Antibody variants against a colicin immunity domain-containing protein

The target was a colicin immunity domain-containing protein from an unclassified Mesorhizobium.

Target sequence: EAQSQAVRICLDDRKTGRRTMSSVSGEYRALVETFLAREIDAPKLVEIYLKKFKDETRAIPEQEFKVIDEIFADIDSYTSDISLIRENPRFYVDEAQLRVKVAEALDRLP

Starting antibody Fv: VH: QVQLQESGPGLVKPSQTLSLTCSFSGFSRSASDVTIGWIRQPSGKGLEWLAHIPDPERKFYNPSLKSRLTISKDTSKNQVSLKITSVTAADTAVYFCARLNLEQLSFDSWGQGTLVTVSS VL: DIQMTQSTSSLSASVGDRVTITCRASQSIYSTLNWYQQKPGKAVKLLIYWASSLQSGVPSRFSGSGSGTDYTLTISSLQQEDFATYFCQQSDFLTRTFGQGTKLEIK

Backbone model:
């Protein structure tokens, strides 16, 4: 009975998790999606995302914030310097690795 | 002072190639950081995005028109060009160029538009 | 492909009226919605980005709201210079789709 009622509520778009994603998180998703679609490259994503995140003062639900913060850390680890990556693969990523990381993280936003 | 100016042929015969140029200036960013797009509007109808180009190597097209469109950017001249092949009367429209602001994902500065008529 | 629908193609109003223009997306667009104003012989003007953020230089009588699939542009007290056509536009990186427009005319 309670599970049936919960399933019914979850099927209603106005009451599902799809409706709880904040508009703030939607902005971050849209920017990452421009990178995944190759409208911007990694250097441009770094410029825009890091600035947006550092300037962010709006409240973000904790579950969404964890994902947005993880993407920030991934973007912050990007470098075009091949030698840094080869010598420090735990700390640096190239554009191909960044693309995989942010795509996987983005799938965890509602 | 930000400026965008479209230049086009005015009149084009069916089956020919329509060529448009957008000259831009006055942005506080270098030309390589200015993304320009093309939008058109047939008489009495809505707006249709055609293409945009962040830099000379990356080009993005409306999928429904992609086979007929070629966009290019010359950062040294602050110019973006659009070609549309095999035009028909359906391509008669006002053509706008506009800056796509990548922080806002919006066309935040537009030219005045240039009318192109395709007439047999 | 995301369709944007402005159900009202034309709207008549008087100076001083509160006007609401609606826009509906065929699927959730997560507030990636812009509003534009177009007047004959003038460049198209951005009013609102991210559904509710006011573009610099746009009068505060303009406001945007909405989420998911349903979005609105509101003019709190209509002025003579506000008679124009208004377009919504979703800013999905795959396609950039405009609504058909709503023409706001003086009554």
């Amino acid at each position: 009975e309670a599970q049936s009622q919960a399933v019914r509520i979850c099927l209603d778009d106005r009451k599902t998790g799809r409706r709880t994603m904040s508009s703030v998180s939607g902005e971050y998703r849209a920017l990452v999606e421009t990178f995944l679609a190759r409208e911007i490259d990694a250097p441009k994503l770094v410029e825009i995302y890091l600035k947006k995140f550092k300037d962010e003062t709006r409240a973000i639900p904790e579950q969404e914030f964890k994902v947005i913060d993880e993407i920030f850390a991934d973007i912050d680890s990007y470098t075009s310097d091949i030698s840094l990556i080869r010598e420090n693969p735990r700390f640096y990523v190239d554009e191909a690795q960044l693309r995989v990381k942010v795509a996987e993280a983005l799938d965890r936003l509602p | 002072q930000v400026q965008l100016q479209e230049s086009g042929p005015g009149l084009v015969k069916p089956s020919q190639t329509l060529s448009l140029t957008c000259s831009f200036s006055g942005f506080s960013r270098s030309a390589s950081d200015v993304t320009i797009g093309w939008i058109r509007q047939p008489s009495g109808k809505g707006l249709e995005w055609l293409a945009h180009i962040p830099d000379p190597e990356r080009k993005f097209y409306n999928p429904s028109l992609k086979s007929r469109l070629t966009i290019s950017k010359d950062t040294s001249k602050n110019q973006v060009s659009l070609k549309i092949t095999s035009v028909t009367a359906a391509d008669t429209a006002v053509y706008f160029c506009a800056r796509l602001n990548l922080e806002q994902l919006s066309f935040d500065s537009w030219g005045q538009g240039t009318l192109v008529t395709v007439s047999s | 492909d995301i369709q944007m629908t402005q159900s009202t193609s034309s709207l008549s109003a008087s100076v001083g009226d509160r006007v609401t223009i609606t826009c509906r997306a065929s699927q959730s667009i997560y507030s990636t919605l812009n509003w534009y104003q177009q007047k004959p012989g003038k460049a198209v003007k951005l009013l609102i980005y991210w559904a509710s953020s006011l573009q610099s230089g746009v009068p505060s009588r303009f406001s945007g709201s909405g989420s998911g699939t349903d979005y609105t542009l509101t003019i709190s007290s209509l002025q003579q210079e506000d008679f124009a056509t208004y377009f919504c536009q979703q800013s999905d990186f795959l396609t950039r789709t405009f609504g058909q427009g709503t023409k706001l005319e003086i009554k």

Every structure and binding outcome here was predicted by computation, and none was measured.

The first step was H:R29->K in CDR-H1 (H: and L: mark the heavy and light chains, target residues have no prefix, and each chain is numbered sequentially). It was predicted to bind more weakly, so the starting design remained the incumbent. The arginine had formed a salt bridge with E47 while lying near the positive K44. Lysine kept the charge but could not be placed reliably, suggesting that arginine's reach or broad guanidinium group mattered.

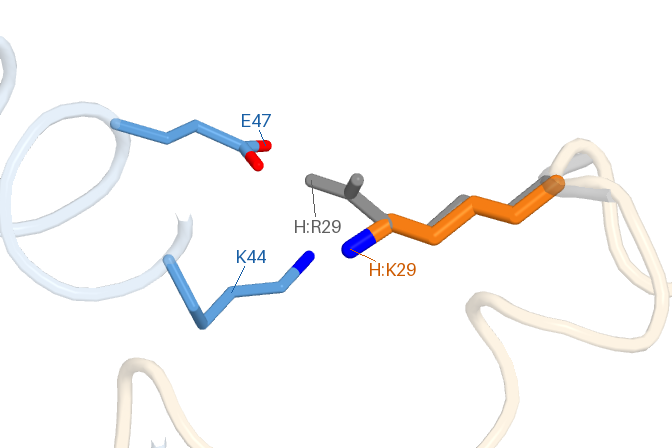
H:R29->K is overlaid on the earlier pose near K44 and E47, with the old side chain gray, the new one orange and target residues blue. Here and below, any dashes link polar atoms that lie close in one sampled model; the text counts only contacts that most of the models share.

H:R58->L, in CDR-H2, was predicted to be damaging. The arginine had hydrogen-bonded to the backbone of E39 and rested against I40 in a target loop. A leucine side chain cannot donate that bond, a plausible cause, although the variant's own arrangement was uncertain.

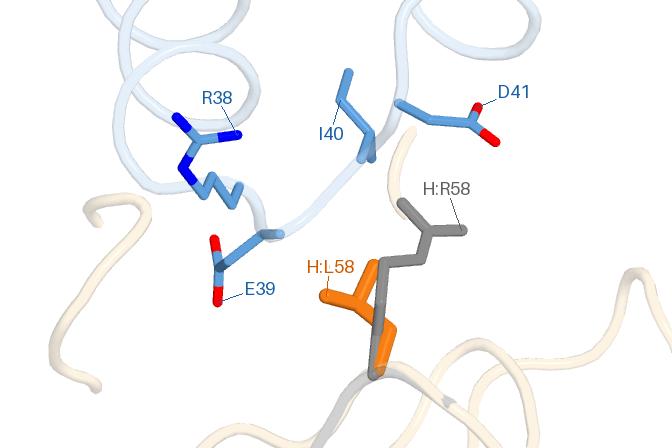
H:R58->L is overlaid on the earlier pose beside R38, E39, I40 and D41.

With L:S31->D in CDR-L1, predicted affinity decreased sharply. The serine had sat against S23, and the variant gave no trustworthy pose. One possibility is that a negative charge was unwelcome so near E27.

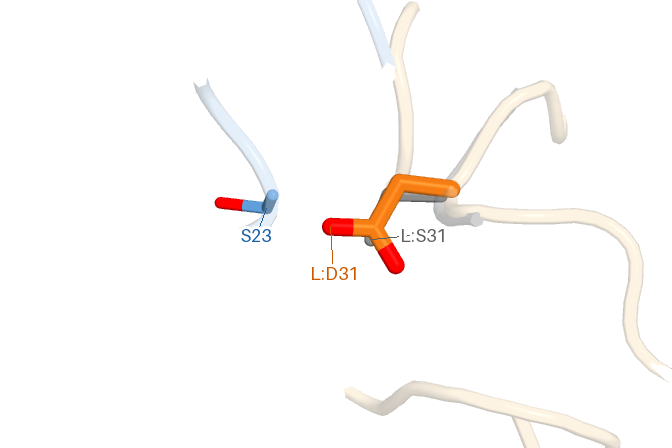
L:S31->D is overlaid on the earlier pose next to S23.

The next step paired H:L105->H in CDR-H3 with L:F93->L in CDR-L3, and the modelled interaction got much weaker. H:L105 had covered A30, L31 and T34, whereas L:F93 had no consistent partner. Polar histidine may have suited that largely nonpolar helical patch poorly, but the new geometry was unresolved and neither mutation was tested alone.

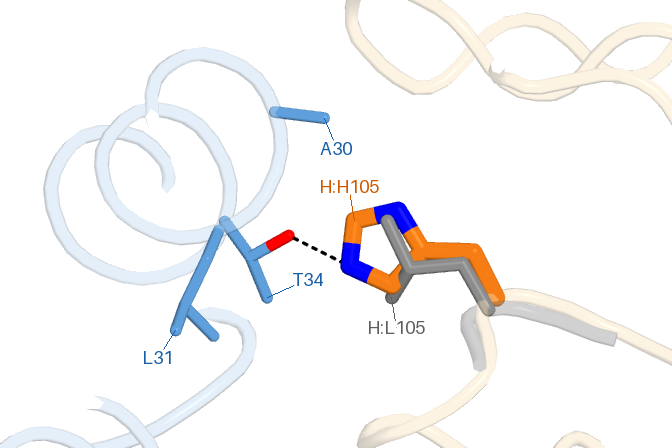
H:L105->H is shown with A30, L31 and T34.

L:F93->G was predicted to bind far more tightly and became the incumbent. Neither phenylalanine nor glycine held a steady contact with the target, but the neighbouring L:D92 gained a salt bridge with the target's R29. The benefit was probably indirect: removing a bulky ring or freeing the backbone may have let CDR-L3 settle differently.

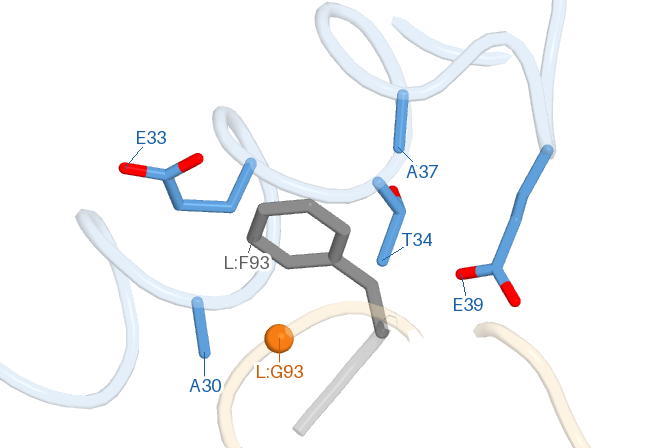
L:F93->G is shown with A30, E33, T34, A37 and E39.

L:Y30->A in CDR-L1 was predicted to be tolerated, with no clear gain, and was not kept. The tyrosine had leaned on the target's M21 and R29, while alanine only grazed S23, G26, E27 and R29. Elsewhere H:R58 met D41, and L:D92 came near the similarly charged E33. Despite its contacts, the ring appeared dispensable.

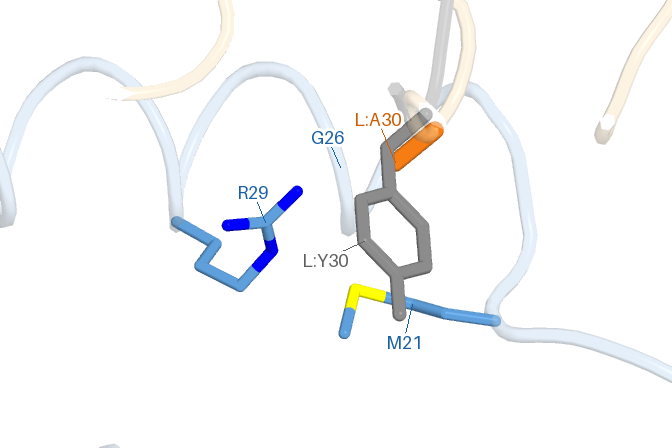
L:Y30->A is shown with the target's M21, G26 and R29.

Predicted affinity decreased greatly with H:E103->I in CDR-H3. The glutamate had touched I48 while lying close to the negative E47, so a hydrophobic replacement might have looked attractive. The variant had no dependable pose, however, and the old contacts did not explain so large a loss.

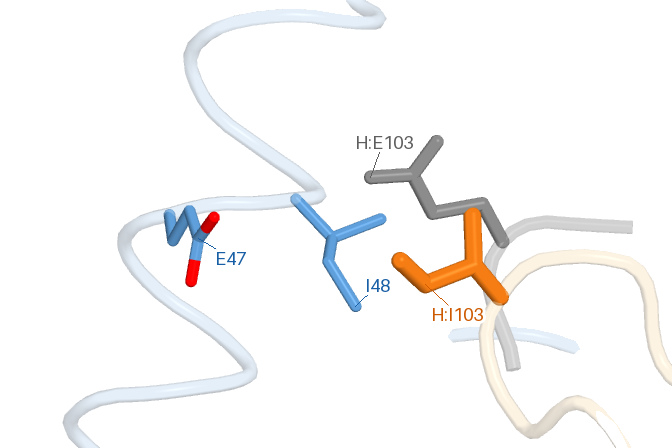
H:E103->I is shown with E47 and I48.

Together, L:T32->Y in CDR-L1 and L:D92->Y in CDR-L3 were predicted to be severely damaging. The threonine had only brushed G26 and A30, and the aspartate had paired with the target's R29. Neither tyrosine could be located with confidence. Crowding against the helix and loss of a charged partner were both plausible, but could not be separated.

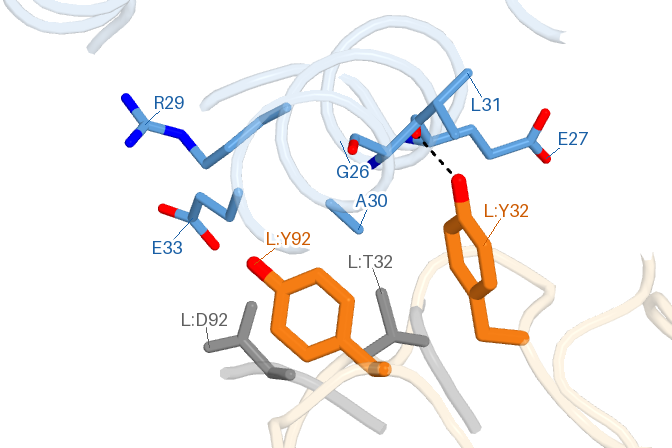
L:T32->Y and L:D92->Y are shown with the target's G26, E27, R29, A30, L31 and E33.

L:D92->R was predicted to be advantageous and joined L:G93 in the incumbent. Reversing the charge exchanged a salt bridge with the target's R29 for one with E33, a helical turn away. Because these opposite charges sit side by side, either charge on the binder can find both a partner and a repulsive neighbour. Pairing with E33 seemed the better bargain, even with R29 close by.

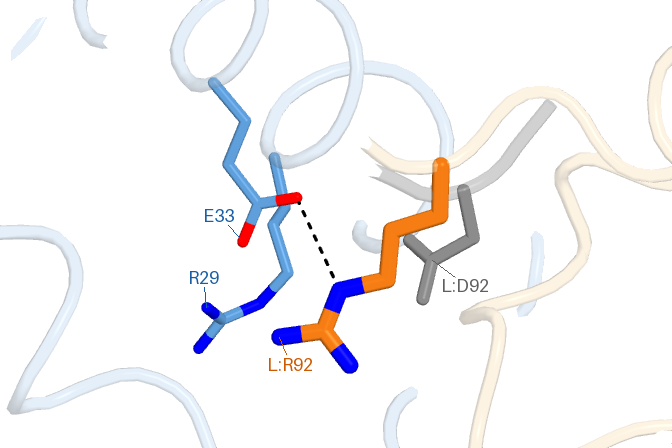
L:D92->R is shown with the target's R29 and E33.

The modelled interaction got weaker when H:R58->D was combined with L:S31->H. In the incumbent, H:R58 had bonded to the backbone of R38 and formed a salt bridge with D41; aspartate scarcely reached R38. The histidine kept the S23 contact and added a hydrogen bond to E27. Contacts also shifted elsewhere, with H:P54 gaining E39 and H:L105 losing T34, among others. Losing the arginine was the likelier cause, given H:R58->L, but this pair could not establish that.

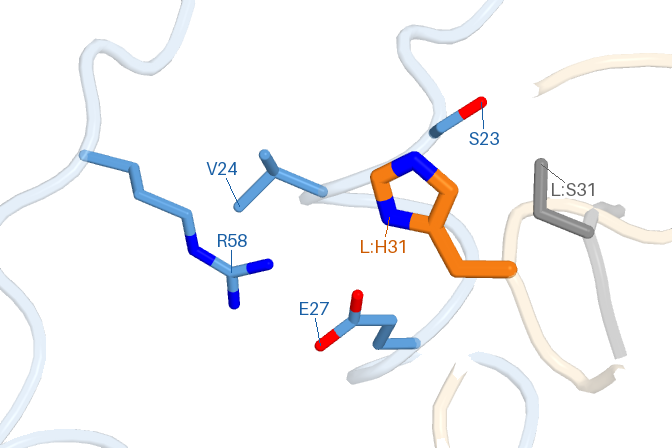
L:S31->H is shown with the target's S23, V24, E27 and R58.

L:Y30->N left predicted affinity about the same, and the incumbent stood. Asparagine still lay against M21 and G26 but gave up the target's R29, while L:S31 lost S23. As with alanine, the result suggested that this position asked little of its side chain.

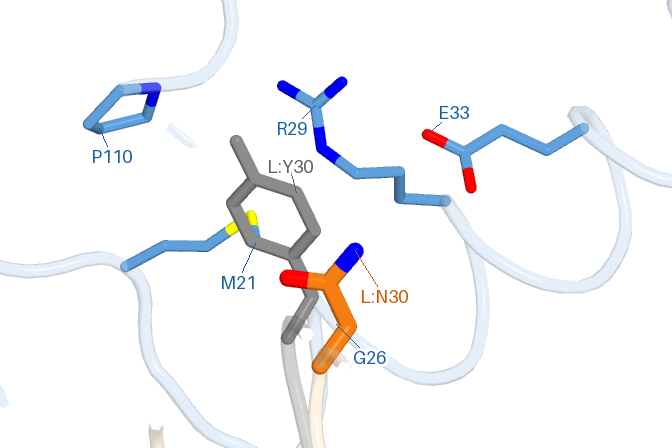
L:Y30->N is shown with the target's M21, G26, R29, E33 and P110.

A variant carrying H:L102->F in CDR-H3 and L:S31->N was predicted to bind more tightly, and both mutations were carried forward. Leucine had contacted only I40, whereas the larger ring spread across T34, E39 and I40. Asparagine traded the serine's S23 contact for a hydrogen bond to E27, which its neutral amide can donate and a charged aspartate cannot. H:R58 also regained I40 and the E39 backbone, although H:L105 lost T34 and L:W50 lost A30. Either mutation, or both, could have supplied the gain.

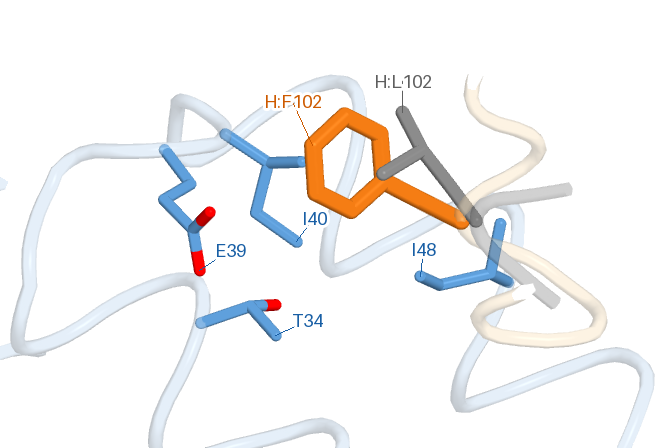
H:L102->F is shown with T34, E39, I40 and I48.

H:L105->Y came next, with L:W50->R in CDR-L2, and the pair was predicted to bind far more weakly. Tyrosine retained A30 and L31 and added hydrogen bonds to the backbone of E27 and L31. Arginine, however, lost the tryptophan's contacts with E27 and L31 and brought a positive charge near K52. H:F102 also lost T34. The lost aromatic surface and the repulsion may have outweighed the new bonds, though the tyrosine could have contributed to the loss too.

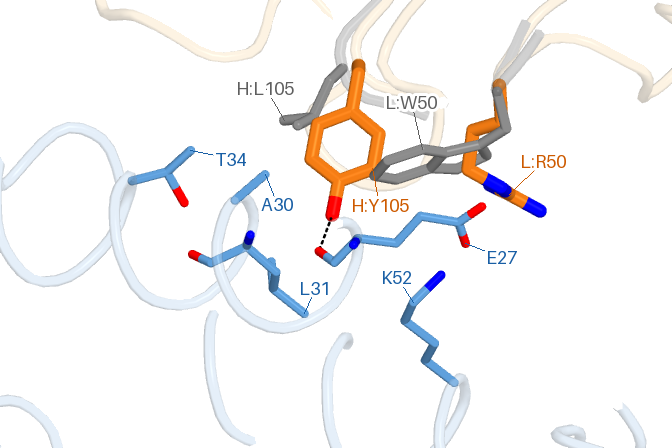
H:L105->Y and L:W50->R are shown with E27, A30, L31, T34 and K52.

The modelled interaction was essentially unchanged by L:L94->A in CDR-L3, which was not adopted. Leucine had rested on A37, and alanine met E39 instead. H:L105 shifted from A30 and L31 to T34, which H:F102 lost, and L:Y30 regained the target's R29. The interface seemed able to rearrange around the smaller residue.

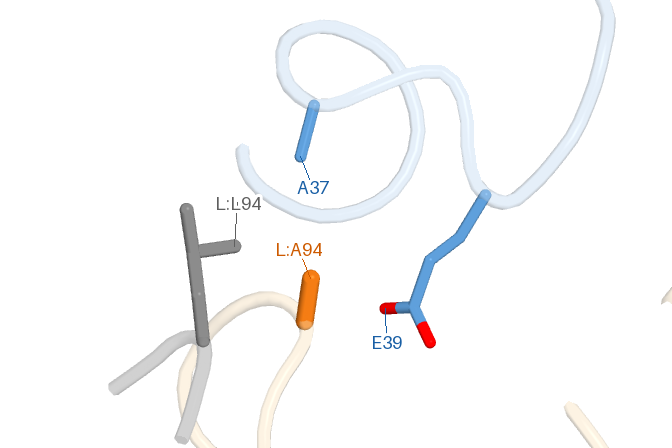
L:L94->A is shown with A37 and E39.

With H:F102->L and L:R92->D together, predicted affinity decreased, and the incumbent stayed. Leucine held E39 and I40 but not T34, aspartate lost the E33 salt bridge without finding a steady partner, and H:L105 lost A30. This agreed with the earlier steps at these positions, without showing how much each mattered.

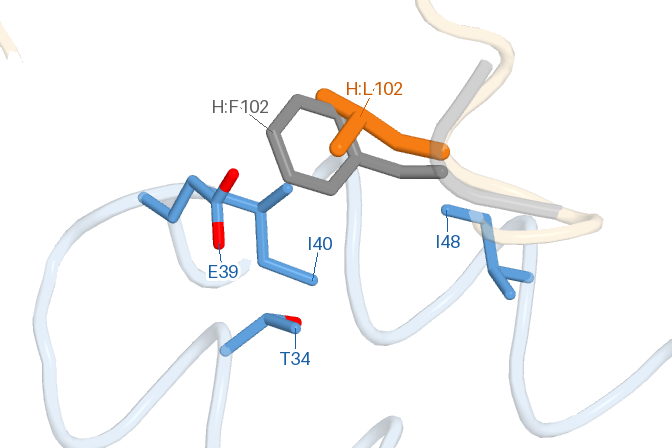
H:F102->L is shown with T34, E39, I40 and I48.

L:R92->K was predicted to be tolerated but no better, so arginine stayed. Lysine made only glancing contact with E33, yet it also lacked the close approach to the target's R29. The lost attraction and the relieved repulsion may have roughly cancelled.

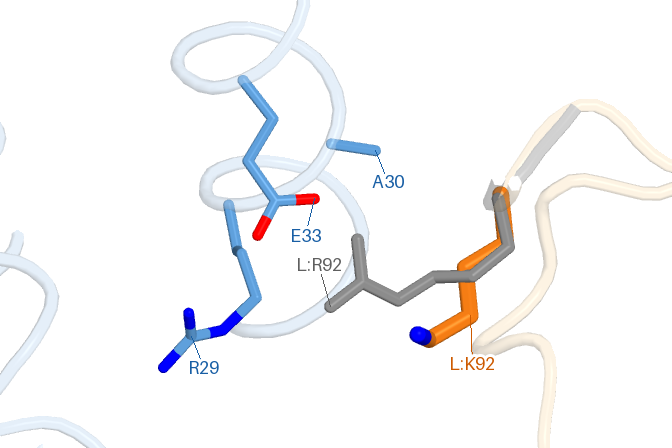
L:R92->K is shown with the target's R29, A30 and E33.

The best design overall carried H:L102->F, L:S31->N, L:D92->R and L:F93->G. It was predicted to bind far more tightly than the start, with a confidently modelled interface.

Final antibody Fv: VH: QVQLQESGPGLVKPSQTLSLTCSFSGFSRSASDVTIGWIRQPSGKGLEWLAHIPDPERKFYNPSLKSRLTISKDTSKNQVSLKITSVTAADTAVYFCARLNFEQLSFDSWGQGTLVTVSS VL: DIQMTQSTSSLSASVGDRVTITCRASQSIYNTLNWYQQKPGKAVKLLIYWASSLQSGVPSRFSGSGSGTDYTLTISSLQQEDFATYFCQQSRGLTRTFGQGTKLEIK

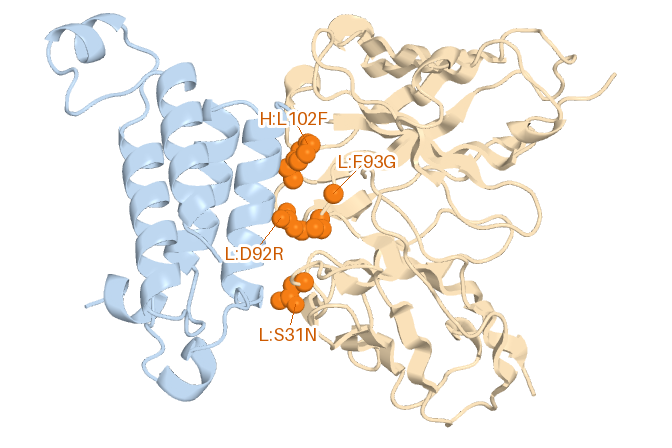
The whole final complex is shown with the target pale blue, the binder pale orange and the side chains that differ from the start as orange spheres.

The predictions favored a binder that engaged both the target loop from R38 to D41 and the helical surface from E27 to A37. At the loop, H:R58 donated backbone hydrogen bonds and an aromatic H:F102 covered T34, E39 and I40. H:H52 and L:R96 supplied polar partners for E39, with H:F60 alongside, though these three were never varied. Along the helix, the preferred design placed hydrophobic H:L105 and L:W50 around L31, a neutral hydrogen-bond donor at L:31 facing E27, and arginine or lysine at L:92 near E33. The support for H:F102, L:N31, H:L105 and L:W50 came from paired mutations. Glycine at L:93 gave the largest predicted gain without a steady contact of its own, and H:R29 and H:E103 were best retained opposite E47 and I48.

The predictions disfavored aspartate at L:31, isoleucine at H:103, lysine at H:29 and removal of the arginine at H:58. They also went against the pairs that put histidine or tyrosine at H:105, arginine at L:50, or tyrosines at L:32 and L:92. L:Y30 and L:L94 offered the most freedom, accepting smaller side chains with little change in predicted affinity.